# Designing a minibinder against an archaeal adenylate kinase

The target was adenylate kinase from Archaea.

Target sequence: MGPSCVLAVSGTPGTGKTHLCAELALHGWSVLSLADLARQHGCIGAMDEKDDAAPIDVHRLADAWSPPVEGRWLVDGHLAHLLDADGIVLLRCAPAQLEQRLLERGYAKGKVQANVEWEMLAGHWSELMEFEIERPLLELDAGSMTIAELVERISAWVEAGLSGPSTAEQAAAAIDWLAESSN

Starting binder: MSGRKLTKEIILKALEANAYFIDRLRDYVSDLDEAVDIVSNALSLSFRDYGYVSDDDDLEQVREVVREFLEQ

Co-folded model of the target and the binder:
Amino acid sequence: MGPSCVLAVSGTPGTGKTHLCAELALHGWSVLSLADLARQHGCIGAMDEKDDAAPIDVHRLADAWSPPVEGRWLVDGHLAHLLDADGIVLLRCAPAQLEQRLLERGYAKGKVQANVEWEMLAGHWSELMEFEIERPLLELDAGSMTIAELVERISAWVEAGLSGPSTAEQAAAAIDWLAESSN
Amino acid sequence: MSGRKLTKEIILKALEANAYFIDRLRDYVSDLDEAVDIVSNALSLSFRDYGYVSDDDDLEQVREVVREFLEQ
């Protein structure tokens, strides 16, 4: 068994976090859902019947949750990067592809638009910088990679000890959906 | 949510953390009202996730601060 490790798998809804986590589970990882953790710690609100979702008090959860010390674990959730994990896998997805996925998921138009705009503005990077989160991070374009390629990249990164440039250095090279060569 | 209060300072901090991509947005969206809508929708989604949004007054505050930020 390889070294113990806890990874936060984060990204805008529709980037494929849950599918990736399910595939990684075939490779020795155990999966924790952010929603289940929030429920276990009393950090989940009443179900919003209109949106078929319950809000999560993620800041309180981050204060209350102690990550597992043994084994290989994934925390699956669009706010998982706020939790005290060993590393962050940040999934990105091109806005047009994300829009299609969220519409197919049945999101209301306003909710689709807000999430697409959040991804277009690299909102997760803004949160990492705003909250001064400096943990090993691997940013992946999930819309342009197969599930097998994603699994391989993450596995290699873990075997290399989560090595790589600092979060601040990676922010300078973050995927920029607004940058197009056809200007 | 903990009942956290949304303030101009909190909104400005989020805007400054995203300033690079917001500046990039203005290269492609010249209409101020459209840019305010995009940035405000994205930030309001985030503030709702963090428990800062209690009512429509909070959303209007986001929009007002975003407009000020983009007008400078």

All structures and changes in binding described here were predicted by computation, and none was measured.

## 1. Y28K

The first candidate carried Y28K, in the binder's first helix. The tyrosine had rested against the target's loop residue L178 and hydrogen-bonded to its backbone.

Predicted affinity rose sharply, and the candidate became the parent for the next round. K28 still lay against L178 but lost the hydrogen bond, so the contacts did not explain the gain. A flexible polar side chain may have suited this acidic stretch of the target better than a rigid ring.

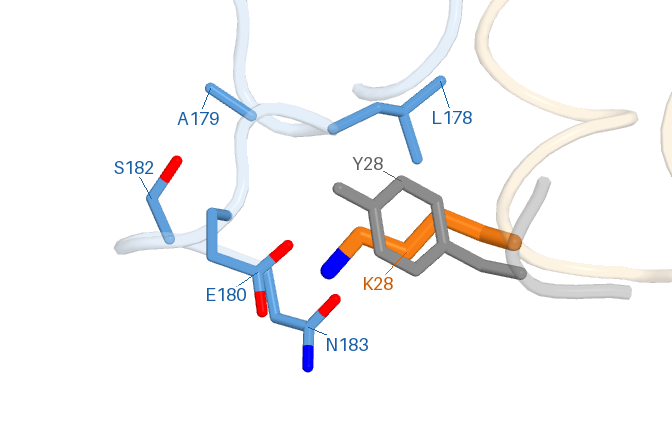
Y28K beside target L178, A179 and E180, with the old side chain in gray, the new one in orange and target residues in blue. Each close-up shows one of several predicted models, with close polar atoms joined by dashes; the text counts only contacts that most of the models share.

## 2. M1F and Y50R

M1, at the binder's N-terminus, had touched target P55 and D57. Y50, in the second helix, had packed against target V58, H59, L82, E127 and F131, with a hydrogen bond to E127.

This candidate ranked better, and both mutations were kept. F1 spread onto target C43, I44, G45 and I56. R50 held on to V58 and F131, reached L79, and formed salt bridges with E127 and E130. Arginine plausibly suited a site that mixed hydrophobic and acidic residues, although neither mutation was tested alone.

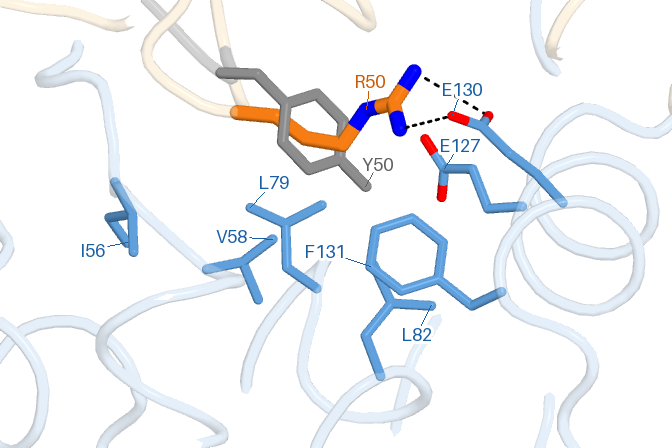
Y50R among target V58, L79, L82, E127, E130 and F131.

## 3. K13R

The lysine replaced by K13R, in the first helix, had leaned on target E130.

Predicted binding was essentially unchanged, so the parent stayed. R13 formed a salt bridge with E130, while binder R50 lost its own to that glutamate. The likely result was an exchange of partners with no net gain.

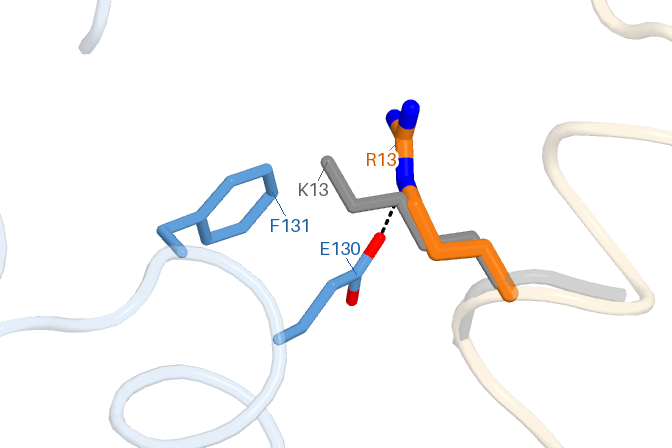
K13R near target E130 and F131.

## 4. N41R, L43H and S54I

In the second helix, N41 had only grazed target Q113, A114 and E117, and L43 had touched target W118. S54, in a binder loop, had no lasting contact with the target.

Predicted binding was stronger, and this candidate became the parent. R41 packed against Q113 and made a salt bridge with E117, H43 stayed on W118, and I54 remained out of steady contact. Elsewhere, binder R50 gained a hydrogen bond to target H59 and lost its bridge to E130. The new charge pair at E117 was the most plausible cause, but the mutations were never separated.

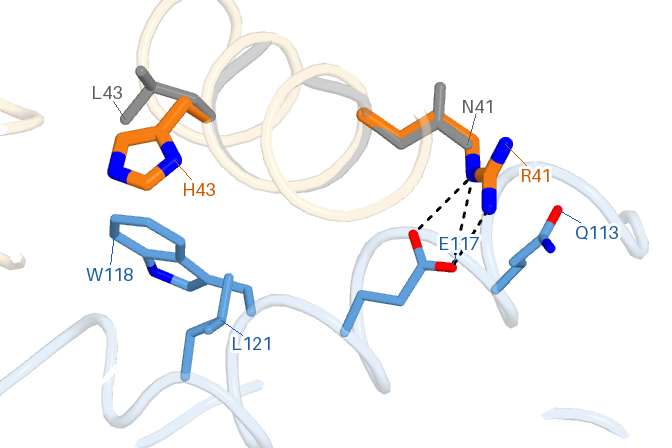
N41R and L43H with target Q113, E117, W118 and L121.

## 5. Y20F, K28Q and L45A

Binder Y20 had brushed target D176, K28 had rested on target L178, and L45 had covered target A114 and N115.

The candidate ranked about level with the parent and was set aside. F20 still only skimmed D176, Q28 hydrogen-bonded to the L178 backbone, and A45 scarcely reached A114. Unless opposing effects cancelled, position 28 did not need a positive charge, which hinted that the earlier gain there came from removing tyrosine.

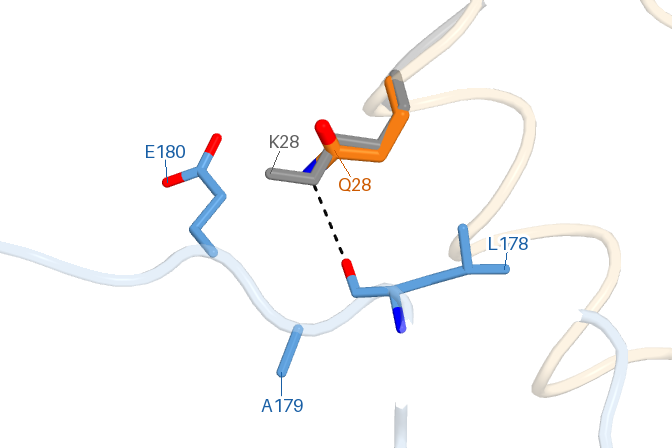
K28Q beside target L178, A179 and E180.

## 6. K13R and N18Q

K13R returned, now with N18Q in the same helix. In the parent, K13 had touched target E130 and N18 had touched target S126.

Predicted affinity held steady, and neither mutation was kept. R13 again paired with E130, while the longer Q18 reached target L121 and hydrogen-bonded to its backbone. Such polar contacts may have added little because they replaced similar interactions with water.

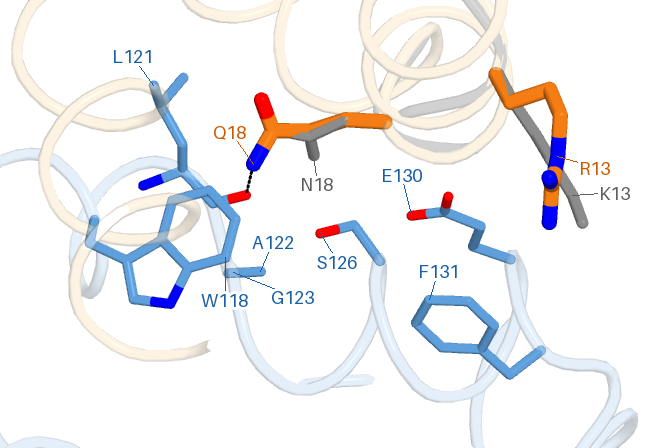
N18Q and K13R near target L121, S126 and E130.

## 7. L45Q

L45Q changed the second-helix leucine that had lain across target A114 and N115.

The ranking did not move appreciably, and the parent was retained. Q45 kept the A114 contact but lost N115. Together with the earlier alanine, this suggested that position 45 did not depend on a large hydrophobic side chain.

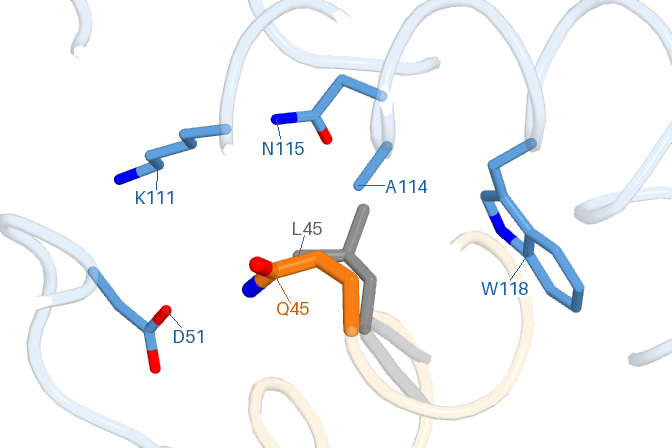
L45Q near target K111, A114, N115 and W118.

## 8. A17K, N18L and R24M

All of these mutations lay in the first helix. A17 had packed against target M129 and E130, and N18 against S126. R24 had formed a salt bridge with target D176 and rested on L178 and A179.

Predicted affinity fell, and the candidate was dropped. K17 kept the same neighbors, L18 added target L121, and M24 kept its packing but lost the salt bridge. Binder L25 also slipped off L178. Possible costs included the missing charge pair, the lysine at 17, and a leucine at 18 unable to hydrogen-bond through its side chain. This candidate could not distinguish among them.

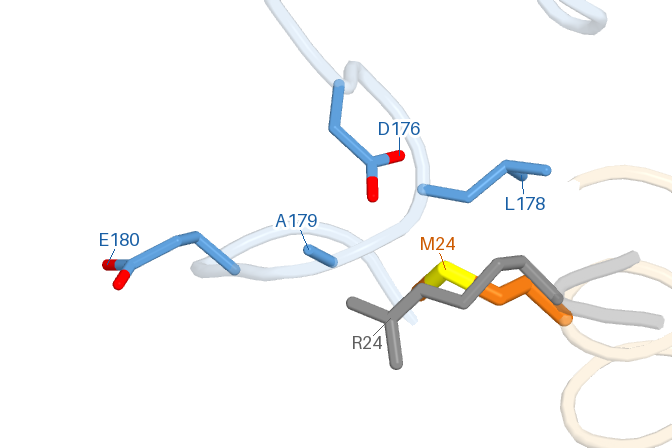
R24M beside target D176, L178 and A179.

## 9. A17E and R24A

Two of those positions changed again: A17, which had sat against target M129 and E130, and R24, which had bridged to D176 and touched L178 and A179.

Predicted binding was neither stronger nor weaker, and the parent stood. E17 kept the alanine's neighbors despite sharing a charge with E130, and A24 touched only L178. The D176 salt bridge therefore seemed dispensable. Its loss alone was an unlikely explanation for the previous candidate's fall, which pointed more toward K17, L18 or the combination.

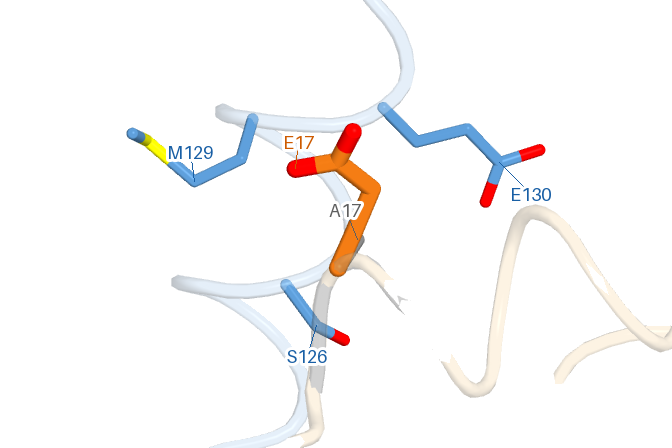
A17E near target S126, M129 and E130.

## 10. D49A

Binder D49, in the second helix, had packed against target H78 and made a backbone-to-backbone hydrogen bond with target I56.

With alanine there, the candidate ranked much like the parent and was not adopted. A49 lost the H78 contact but kept the bond to I56, which needed no particular side chain. The carboxylate apparently contributed little overall.

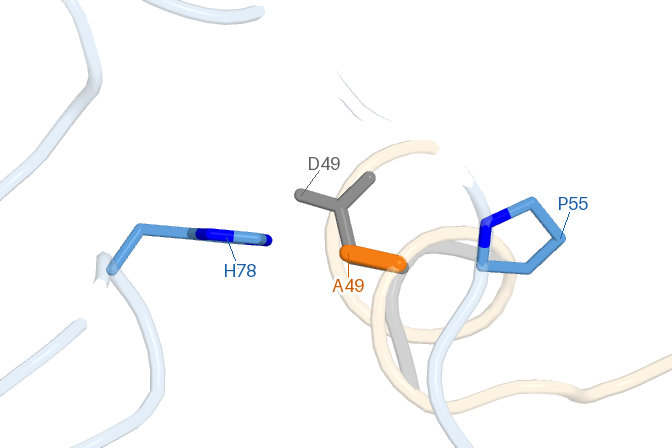
D49A near target P55 and H78.

## 11. A42Q

A42Q replaced a small second-helix residue that had nestled against target E117 and W118.

Predicted binding was weaker, so the alanine stayed. Q42 added contacts with target A114 and L121 and hydrogen-bonded to E117. However, binder R41 no longer packed against Q113, and L45 came away from A114 and N115. The larger side chain probably acted as a wedge between closely fitted helices, making its own contacts at its neighbors' expense.

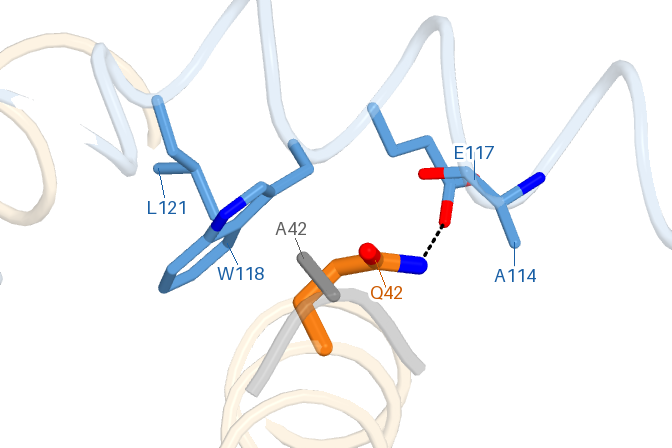
A42Q among target A114, E117, W118 and L121.

## 12. F1Y and G51M

F1 had spread over target C43, I44, G45, P55 and D57. G51, in the loop after the binder's second helix, had only lightly met target P55 and I56.

There was no clear change in predicted affinity, and the parent remained. Y1 withdrew to D57 and hydrogen-bonded to it, while M51 covered I44, G45, P55, I56 and D57. Methionine seemed to take over much of the surface that the ring had left.

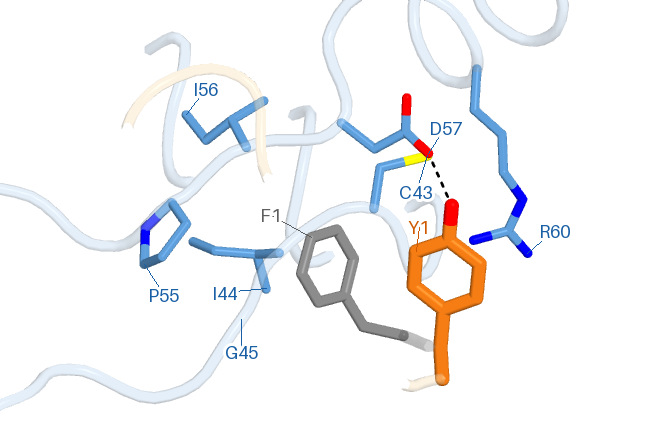
F1Y with target C43, I44, G45, P55 and D57.

## 13. R50H

Binder R50 had packed against target V58, L79 and F131, hydrogen-bonded to H59, and formed a salt bridge with E127.

The histidine candidate ranked on a par with the parent, and arginine was retained. H50 kept the same hydrophobic neighbors and hydrogen-bonded to H59 and E127. A full positive charge was apparently unnecessary if the side chain could both pack and reach these polar partners.

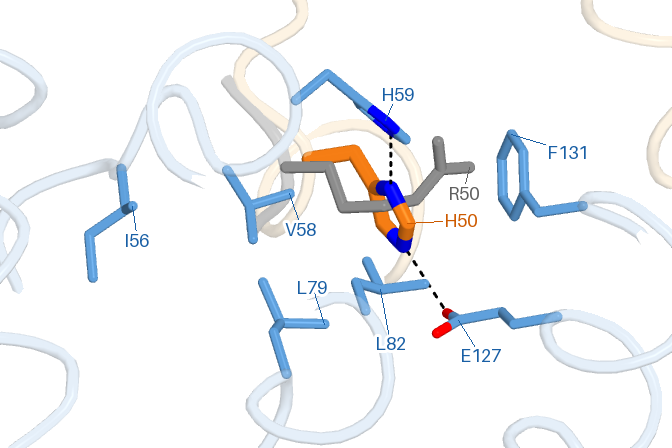
R50H among target V58, H59, L79, E127 and F131.

## 14. F1A

F1A removed the N-terminal ring that had covered target C43, I44, G45, P55 and D57.

Predicted binding stayed about the same, and the mutation was not carried forward. A1 made no persistent contact with the target. The ring's broad footprint thus seemed worth little, perhaps because a chain end is mobile. By inference, Y50R was the likelier source of the gain in the second candidate.

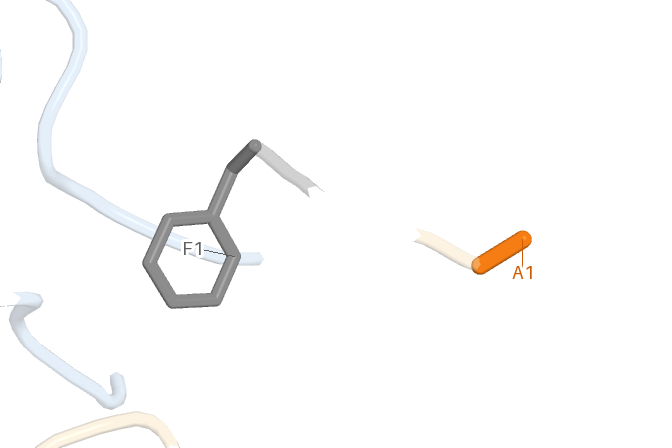
F1A, with the old binder laid onto the new pose and no target residue near enough to be drawn.

## 15. R24K and S46A

R24 had paired with target D176 and lain on L178 and A179. S46, in the second helix, had touched target W118 and hydrogen-bonded to E127.

Predicted affinity neither rose nor fell noticeably, leaving the parent in place. K24 preserved the salt bridge and the L178 contact. A46 stayed against W118 without the hydrogen bond, suggesting that the serine hydroxyl was not essential.

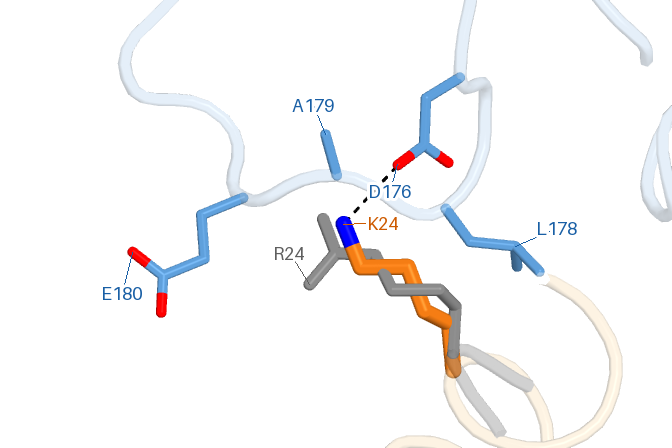
R24K beside target D176, L178 and A179.

## 16. R24Q

R24Q made a single change at the arginine that had bridged to target D176 and touched L178 and A179.

This candidate ranked about the same as the parent and was not kept. Q24 hydrogen-bonded to D176 and stayed on L178. With no other mutation to mask an effect, it supported the inference that position 24 did not need a charge.

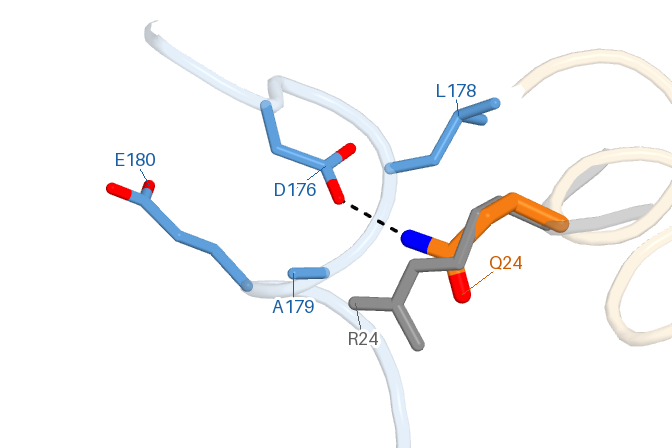
R24Q beside target D176, L178 and A179.

## What the predictions favor

The best design was the fourth candidate, which carried M1F, Y28K, N41R, L43H, Y50R and S54I. It ranked far better than the starting binder, and its interface was predicted with confidence.

Final binder: FSGRKLTKEIILKALEANAYFIDRLRDKVSDLDEAVDIVSRAHSLSFRDRGYVIDDDDLEQVREVVREFLEQ

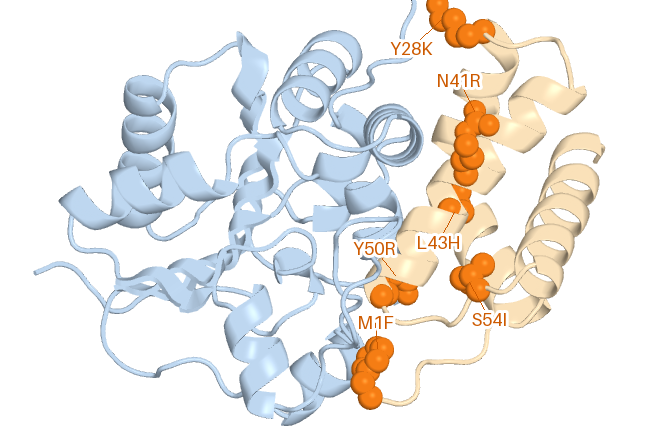
The final complex, with the target in pale blue, the binder in pale orange and side chains that differ from the start as orange spheres.

The binder's first helix ran along target E130, S126, L121 and L178. Binder F21 and L25 supplied hydrophobic packing on L121, though neither was varied. The clearest preference was at position 28, beside L178, where the predictions favored lysine over tyrosine and glutamine also appeared acceptable.

Along the second helix, the predictions favored a small residue at 42, against target E117 and W118. Arginine at 41, paired with E117, belonged to a better-ranked combination. Position 50 suited arginine or histidine, each able to pack on target V58, L79 and F131 while bonding to H59 and E127.

Binder positions 1, 13, 24, 45 and 49 tolerated substitution, so added contacts alone were a poor guide to predicted affinity. The features to avoid were tyrosine at 28, added bulk such as glutamine at 42, and the combination of A17K, N18L and R24M.